Designing a minibinder against a halobacterial acetyltransferase

How does a small protein grip a surface that is both greasy and acidic? The target is a GCN5-like N-acetyltransferase from Halobacteria, and the site mixes aromatic side chains and exposed strand backbone with many carboxylates. A binder has to cover nonpolar surface while finding partners for the polar groups it buries. No experiments were done: all structures and outcomes here are computed.

Target sequence: MSDLFPERIETERLVLEAATTETVDPLDLYEHTREDAPHIDEITEHVTWDPHETPKETAEFLELVTDERESGEGATYVIRPKPGEESEARSASEESSGGVPRDRAGEFAGLTGIGVDWDAKTATFGAWLRKPFWGRGYSGERAAALMDVAFDRLDLEAVVVAVHEGNEKSRKAVSRYVEAHGGRREGLLRNFEVNMDGSVADVHRFTVTAAEYRAATADEDTE

Starting binder, 85 residues: MRIDFRRFLFAFFSWFFSFLRQRILKKLGLPYDAETLRRITRLYLKRDDDGKPAVVLRINGRDYYYRPGSISPERLSADDVDDDR

Modelled complex:
Amino acid sequence: MSDLFPERIETERLVLEAATTETVDPLDLYEHTREDAPHIDEITEHVTWDPHETPKETAEFLELVTDERESGEGATYVIRPKPGEESEARSASEESSGGVPRDRAGEFAGLTGIGVDWDAKTATFGAWLRKPFWGRGYSGERAAALMDVAFDRLDLEAVVVAVHEGNEKSRKAVSRYVEAHGGRREGLLRNFEVNMDGSVADVHRFTVTAAEYRAATADEDTE
Amino acid sequence: MRIDFRRFLFAFFSWFFSFLRQRILKKLGLPYDAETLRRITRLYLKRDDDGKPAVVLRINGRDYYYRPGSISPERLSADDVDDDR
């Protein structure tokens, strides 16, 4: 077992638990992926990755991410909200306050991951949030926790995030948390990703260096 | 909208497999560029003889096997995929 990636990361409002065959029920995860999977008829596919059409593929995914974490190459985490404080639970503005009602605390809100290229001393992030958990700042909050892992725990030199050119929502969210950590958008990388239909696509590349991270986080503590 | 949500889910899985694709190409000594990407025809999971999942990358008609923690390039095995029979 590798100690490089924490089994549990707590933030102000979230718990990130390592996704393993022991912490995630494959049938439960499968149901969430199935609810959101597109119907195939509208996609002309030379599929390089099959959608989770049966629970078998979901179980295989969990085994693979378990092996990735144990090998020290990366980690996938389940995102679970903490219970909100009492004021958050009693108002319609609980989404704006960042808490969730108690009946959703501990619920599977999504996935996030960190992948590491040890030779380049670089990490990359990914995330998915289920729709009820959008608009609460969770994407940025979990990303801040993974920045701390990448730079403070793993002593990496950069975090790189790629966003598909057509995904304006993710581009804005990523831009926001990257800039909050002193980073920036470097540009558009042409033909850098492969879509579900096998075609190649362009991506926006965002980077935070270790120097940028340290400058940005050191100033927060003097306030 | 439902379309935006489905794109977000596929973005995570696309990120995960893009990361693995980059790592596999690096271990094979191949550049991560448009020419190389166009020659990749499949990336998929397959259980090995021990029942553990492996990631198979098919490029230029050949299959390469990746398992987490491997420090050697994966290569075709007569026991696995180089047989067209």
């Amino acid at each position: 077992m590798s100690d490089l990636f924490p089994e549990r990361i707590e933030t102000e409002r979230l718990v990130l638990e390592a996704a393993t065959t022991e912490t995630v029920d494959p049938l439960d995860l499968y149901e969430h992926t199935r609810e959101d999977a597109p119907h195939i008829d509208e996609i002309t596919e030379h599929v390089t990755w099959d959608p989770h059409e049966t629970p078998k593929e979901t179980a295989e995914f969990l085994e693979l991410v378990t092996d990735e974490r144990e090998s020290g190459e990366g980690a996938t985490y389940v995102i679970r909200p903490k219970p909100g404080e009492e004021s958050e639970a009693r108002s319609a503005s609980e989404e704006s306050s960042g808490g969730v009602p108690r009946d959703r605390a501990g619920e599977f809100a999504g996935l996030t991951g960190i992948g590491v290229d040890w030779d380049a001393k670089t990490a990359t992030f990914g995330a998915w949030l289920r729709k009820p958990f959008w608009g609460r700042g969770y994407s940025g909050e979990r990303a801040a926790a993974l920045m701390d892992v990448a730079f403070d725990r793993l002593d990496l030199e950069a975090v790189v995030v790629a966003v598909h050119e057509g995904n304006e929502k993710s581009r804005k969210a990523v831009s926001r948390y990257v800039e909050a950590h002193g980073g920036r958008r470097e540009g558009l990388l042409r033909n850098f990703e492969v879509n579900m239909d096998g075609s190649v696509a362009d991506v926006h590349r965002f980077t935070v260096t270790a120097a940028e991270y340290r400058a940005a986080t050191a100033d927060e503590d003097t306030e | 909208m439902r379309i935006d949500f489905r794109r977000f889910l596929f973005a995570f899985f696309s990120w995960f497999f893009s990361f693995l694709r980059q790592r596999i190409l690096k271990k094979l000594g191949l550049p991560y560029d448009a020419e190389t990407l166009r020659r990749i025809t499949r990336l998929y999971l397959k259980r090995d003889d021990d029942g553990k999942p492996a990631v198979v990358l098919r490029i230029n008609g050949r299959d390469y096997y990746y398992r987490p923690g491997s420090i050697s390039p994966e290569r075709l095995s007569a026991d696995d995929v180089d047989d067209d029979r």

The binder's first helix lies across the target's strands, with its loops, second helix and strands touching nearby. Each mutant is made from the running best, initially this starting design, and compared with it.

1. R23E reverses a charge in the binder's first helix. Arg23 forms salt bridges with target Glu68 and Glu73 and hydrogen bonds to the backbone of Glu73 and Val116. The change is predicted to hurt binding badly, and it is dropped. No reliable bound arrangement emerges. Glutamate cannot donate those hydrogen bonds, and the neighbouring acids probably repel it.

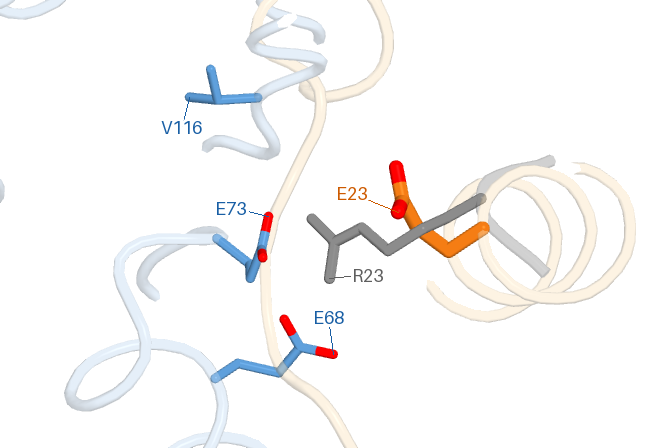
R23E is overlaid on the earlier pose near target Glu68, Glu73 and Val116, with the old side chain gray, the new one orange and target residues blue. In every panel, a dashed line is a polar contact in that particular model; some don't hold up in repeat predictions, and the text doesn't count them.

2. F10N puts a small amide in the loop before the first helix, where binder Phe10 rests on target Met196. Taken alone, this mutant is predicted to bind more tightly, and it becomes the running best. The binder shifts, and Asn10 lies against target Trp128. Binder Phe13 gains target Leu111, while binder Leu9 leaves target Thr33 and Trp128. The benefit may come from this reseating as much as from the amide itself.

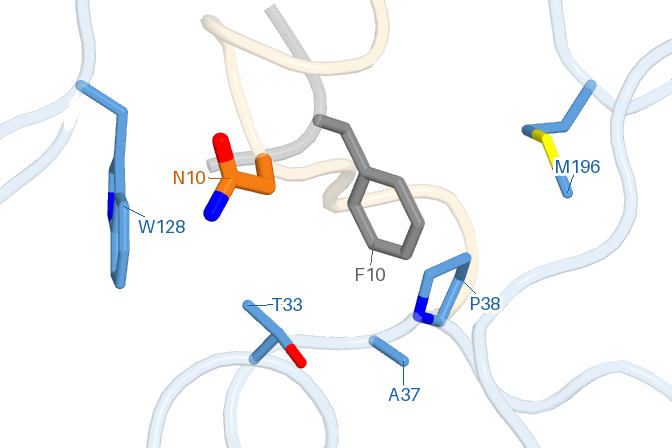
F10N is shown with target Trp128 and Met196.

3. F13T+F17M removes two rings from the first helix. Binder Phe13 touches target Thr33, Trp49, His52, Phe61 and Leu111, and binder Phe17 touches Trp49. Under this pair, predicted binding is much worse, and neither change is kept. The complex cannot be modelled with confidence. Threonine is small and a poor helix former, making it a plausible cause, but the two effects cannot be separated.

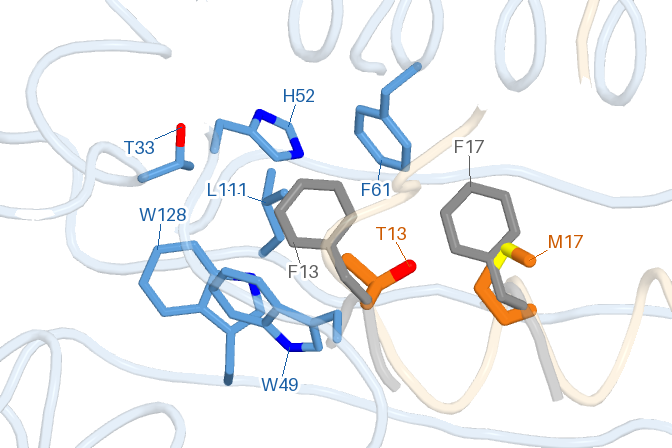
F13T+F17M is shown with target Thr33, Trp49, His52, Phe61 and Leu111.

4. F12L+L37F trades a ring for a branched chain and does the reverse in the second helix. Binder Phe12 nestles among target Phe61, Thr76, Leu111, Thr112, Ala127 and Trp128, while binder Leu37 meets target Val194. The pair is predicted to hurt binding severely and is discarded. No dependable pose is found. Leucine may underfill the Phe12 pocket, the new ring may crowd Val194, or both.

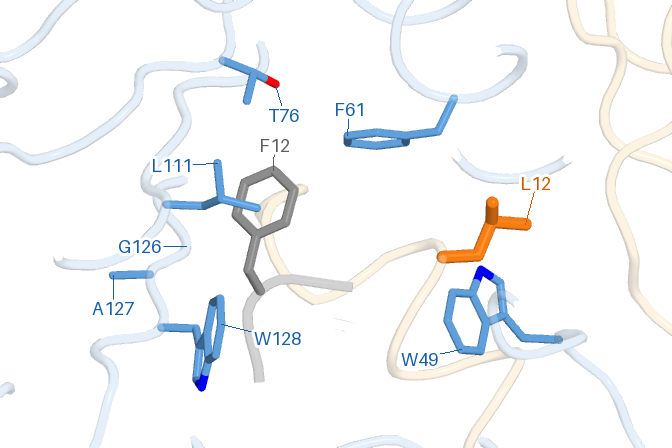
F12L is overlaid on the earlier pose among target Phe61, Thr76, Leu111, Ala127 and Trp128.

5. K26L removes the charge of binder Lys26, which pairs with target Asp117 and Asp119. This mutant is expected to bind far less tightly, so lysine stays. Leu26 finds no lasting partner, and binder Phe12 loses target Ala127. A hydrocarbon cannot offset the aspartates' charge, which suggests that the salt bridges help anchor this part of the helix.

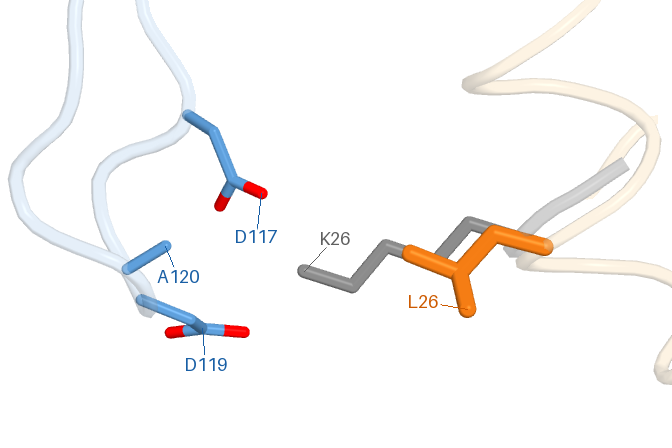
K26L is shown with target Asp117, Asp119 and Ala120.

6. N10L puts a nonpolar side chain where binder Asn10 touches target Trp128. Under N10L, computed binding is worse, and asparagine is retained. Leu10 lies against target Ile43 and Met196, and the binder shifts: its Phe12 loses target Thr76, its Phe13 loses Leu111, and its Arg23 loses the bond to Val116. Both hydrophobic residues tried here settle on Met196, perhaps drawing the helix out of its better seat.

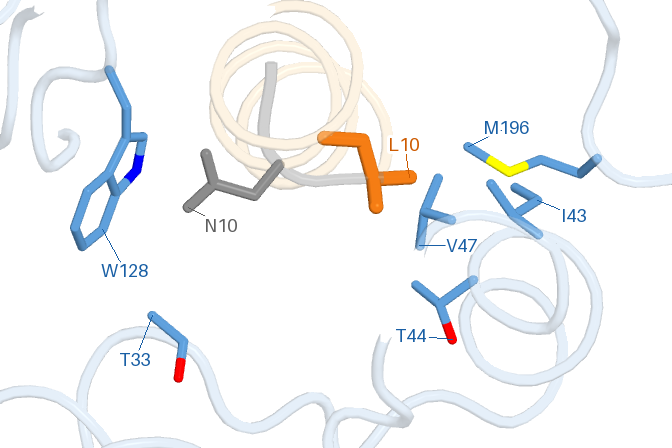
N10L is shown with target Ile43, Trp128 and Met196.

7. W15Q replaces an indole with a flexible amide. Binder Trp15 covers target Gly113, Ile114, Thr124, Phe125 and Gly126, and hydrogen bonds to Thr124 and the Phe125 backbone. The change is predicted to hurt binding greatly and is rejected. The mutant has no convincing pose. Glycines leave an open floor on the target's strands that suits a broad, flat ring, and glutamine probably cannot cover it.

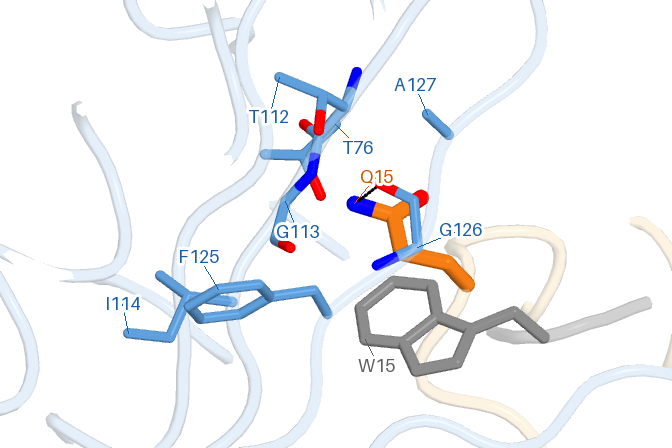
W15Q is shown with target Gly113, Ile114, Phe125 and Gly126.

8. L37Q+P53V alters the binder's second helix and second strand. Leu37 rests on target Val194, and Pro53 on target Glu60 and Glu63. Taken together, the changes are predicted to tighten binding, and both enter the running best. Gln37 hydrogen bonds to the backbone of target Phe192 and Val194, while Val53 keeps proline's partners. Binder Arg21 also bonds to the Val194 backbone, though binder Tyr32 gives up its bond to Phe192. An amide suits exposed backbone and valine suits a strand, so either change could be responsible.

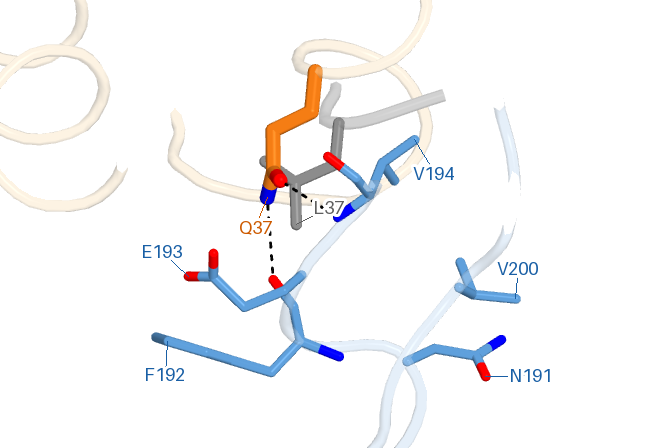
L37Q is shown with target Phe192, Glu193 and Val194.

9. Y32F+A34P removes a hydroxyl and adds a proline to the second helix. Binder Tyr32 lies on target Phe192 and Glu193 and hydrogen bonds to the latter, while binder Ala34 only grazes target Asn191, Val194 and Val200. Under this pair, predicted binding is essentially unaffected, and the running best stands. Phe32 keeps the ring contacts and Pro34 meets Asn191. The hydroxyl seems dispensable, unless proline compensates for its loss.

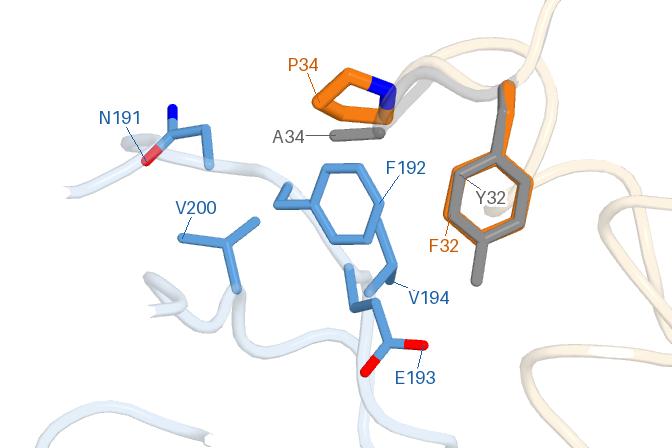
Y32F+A34P is shown with target Asn191, Phe192, Glu193 and Val194.

10. L43V shortens binder Leu43, a first-strand residue with no persistent target contact in the running best. The change is predicted neither to help nor to hurt binding appreciably, and it is not adopted. Val43 touches target Trp49, and binder Phe13 picks up target Pro51. These contacts may be too peripheral to matter.

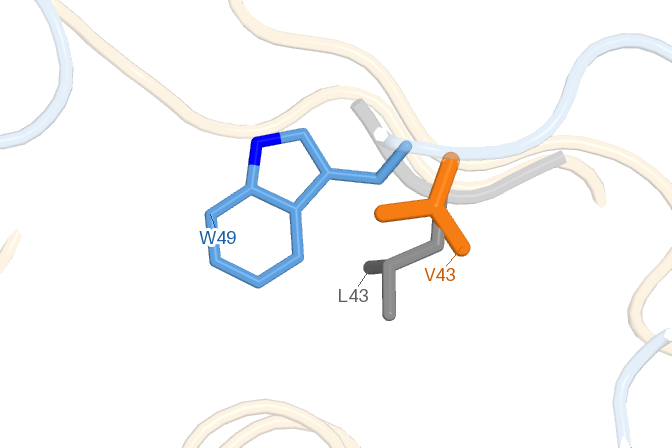
L43V is shown with target Trp49.

11. F5W+F13L enlarges one aromatic residue and replaces another. Binder Phe5 touches target Met196, and binder Phe13 touches target Thr33, Phe61 and Leu111. This mutant is expected to bind about as tightly as the running best, which is retained. Trp5 extends to target Ile40, Ile43 and His46, while Leu13 keeps Phe61 and otherwise meets Pro51 and His52. Position 13 evidently can do without a ring, at least alongside Trp5, although a gain and a loss may be cancelling.

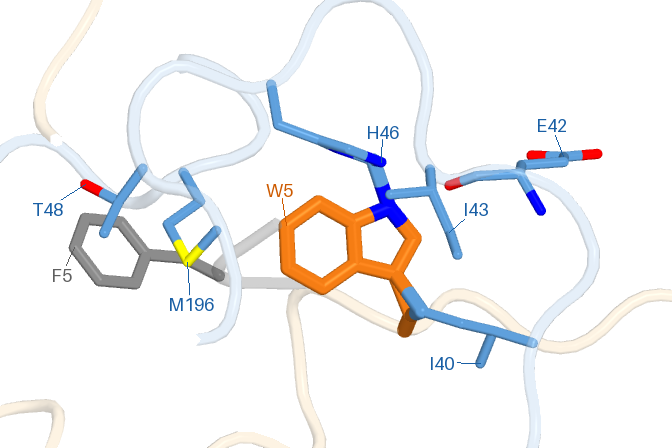
F5W is shown, with the old binder overlaid on the new pose, near target Ile40, Ile43, His46 and Met196.

12. S18Y+V55T changes binder Ser18, which hydrogen bonds to target Glu193, and binder Val55, which rests on target Leu64. Under this pair, modelled binding is worse, and both changes are dropped. Tyr18 contacts target His164 and Glu193 and bonds to Asn195, but binder Arg21 loses its salt bridge to Glu193. Thr55 only brushes Leu64. The bulky ring may disturb the polar network, or threonine may weaken a nonpolar contact.

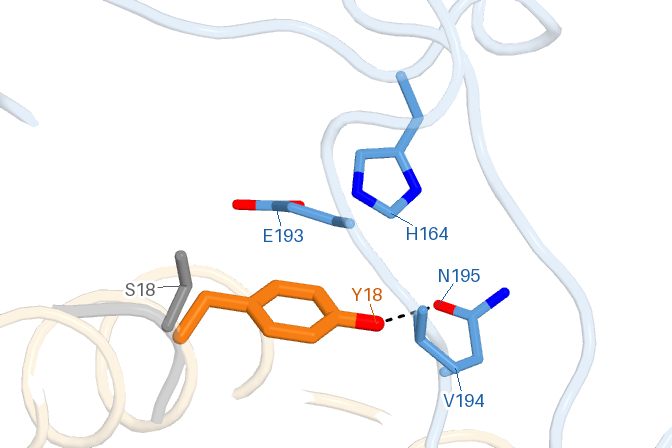
S18Y is shown with target His164, Glu193 and Asn195.

13. W15H+K26Y changes binder Trp15, on the target's glycine floor, and binder Lys26, now paired with target Asp117. The combination is predicted to hurt binding heavily and is set aside. The binder shifts. His15 keeps target Phe125 and Gly126 and bonds to the Ala162 backbone, but leaves Gly113, Ile114 and Thr124. Tyr26 scarcely reaches target Asp119, and binder Phe12 loses its backbone bond to target Ala127. Either the smaller ring or the missing charge could account for this, given mutants 5 and 7.

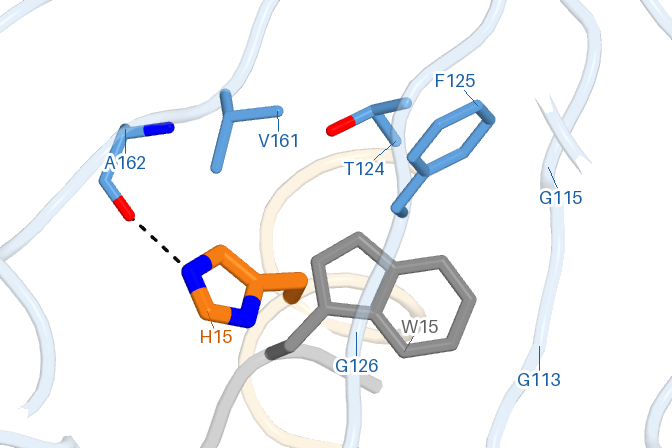
W15H is shown with target Gly113, Thr124, Phe125, Gly126 and Ala162.

14. I3L+A11E swaps a side chain near the binder's N-terminus and adds an acid to its first helix. Ile3 has no regular target partner, and Ala11 skims target Ala127 and Trp128. The mutant is predicted to bind about as tightly as the running best and is not carried forward. Leu3 grazes target Thr44 and Asp197, while Glu11 hydrogen bonds to target Asn167 and Ser170. Those bonds may only repay the cost of stripping water from a carboxylate.

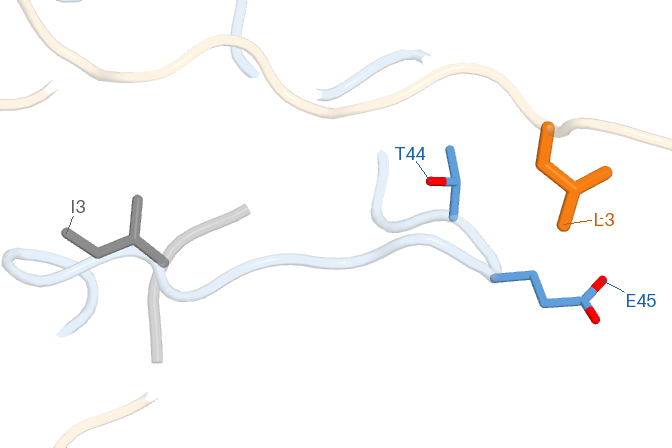
I3L is shown, with the old binder overlaid on the new pose, near target Thr44 and Glu45.

15. L9M lengthens binder Leu9, a loop residue that currently has no consistent target contact. Under L9M, predicted binding is about the same, so leucine stays. The pose shifts and Met9 meets target Pro38 and Met196, but binder Phe5 lets go of Met196. One contact appears simply to replace another.

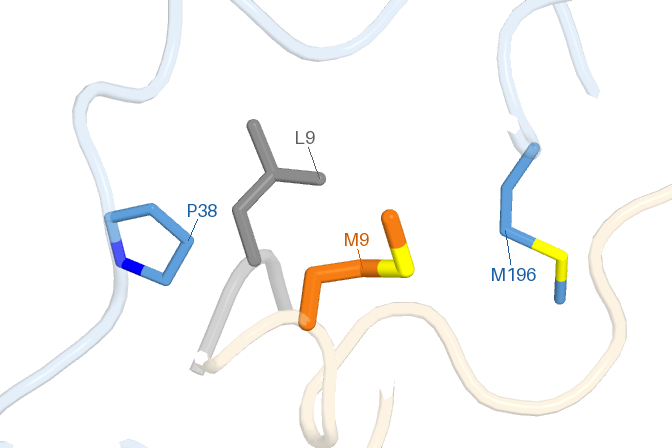
L9M is shown with target Pro38 and Met196.

16. R23K exchanges one cation for another. In the running best, binder Arg23 pairs with target Glu73 and bonds to the Val116 backbone. The change is predicted neither to help nor to hurt binding noticeably, and arginine remains. Lys23 keeps the salt bridge without the backbone bond. Set beside R23E, this suggests that positive charge matters more here than the guanidinium's extra hydrogen bonding.

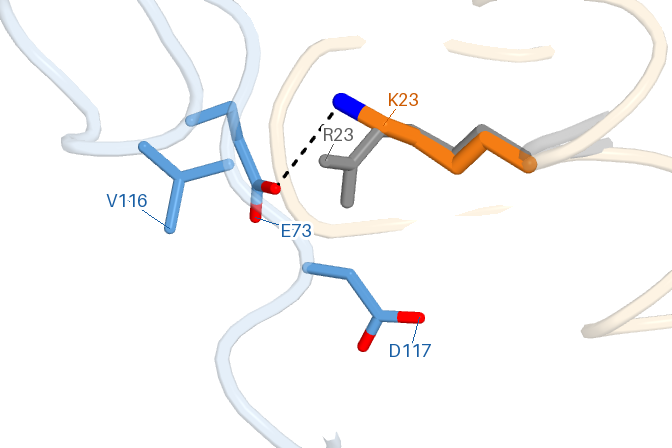
R23K is shown with target Glu73, Val116 and Asp117.

The best design overall is mutant 8, carrying F10N+L37Q+P53V. Its interface is modelled with confidence, and it is predicted to bind far better than the starting design.

Final binder: MRIDFRRFLNAFFSWFFSFLRQRILKKLGLPYDAETQRRITRLYLKRDDDGKVAVVLRINGRDYYYRPGSISPERLSADDVDDDR

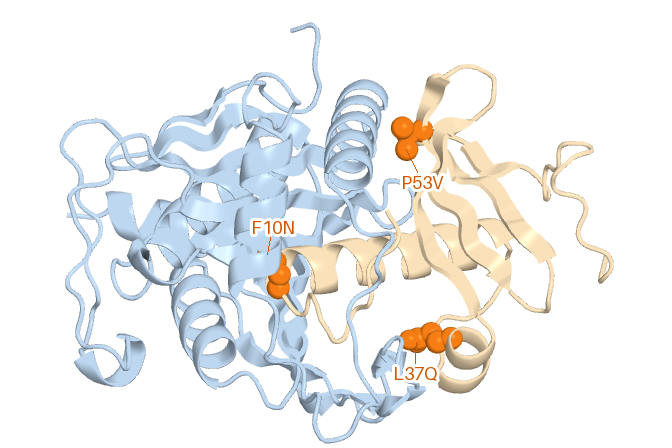
The whole final complex shows the target in pale blue and the binder in pale orange, with the side chains changed by F10N+L37Q+P53V as orange spheres.

For this target, the predictions favor a helix with a nonpolar face and well-placed positive charges. Binder position 15 wants tryptophan over target Gly113 and Gly126. Binder Phe12, Phe13 and Phe16 gather around target Phe61, though the evidence for Phe12 comes from a paired change, position 13 accepts leucine alongside Trp5, and Phe16 is untested. Position 23 wants arginine or lysine facing target Glu73, and position 26 favors lysine facing target Asp117.

Around that core, the predictions favor asparagine over phenylalanine or leucine at binder position 10. They also favor Gln37, bonded to the backbone of target Phe192 and Val194, together with Val53. They argue against an acid at binder position 23, an uncharged residue at 26, a smaller side chain at 15, and the pairs F13T+F17M, F12L+L37F and S18Y+V55T. Extra contacts at the margins bring no clear predicted gain.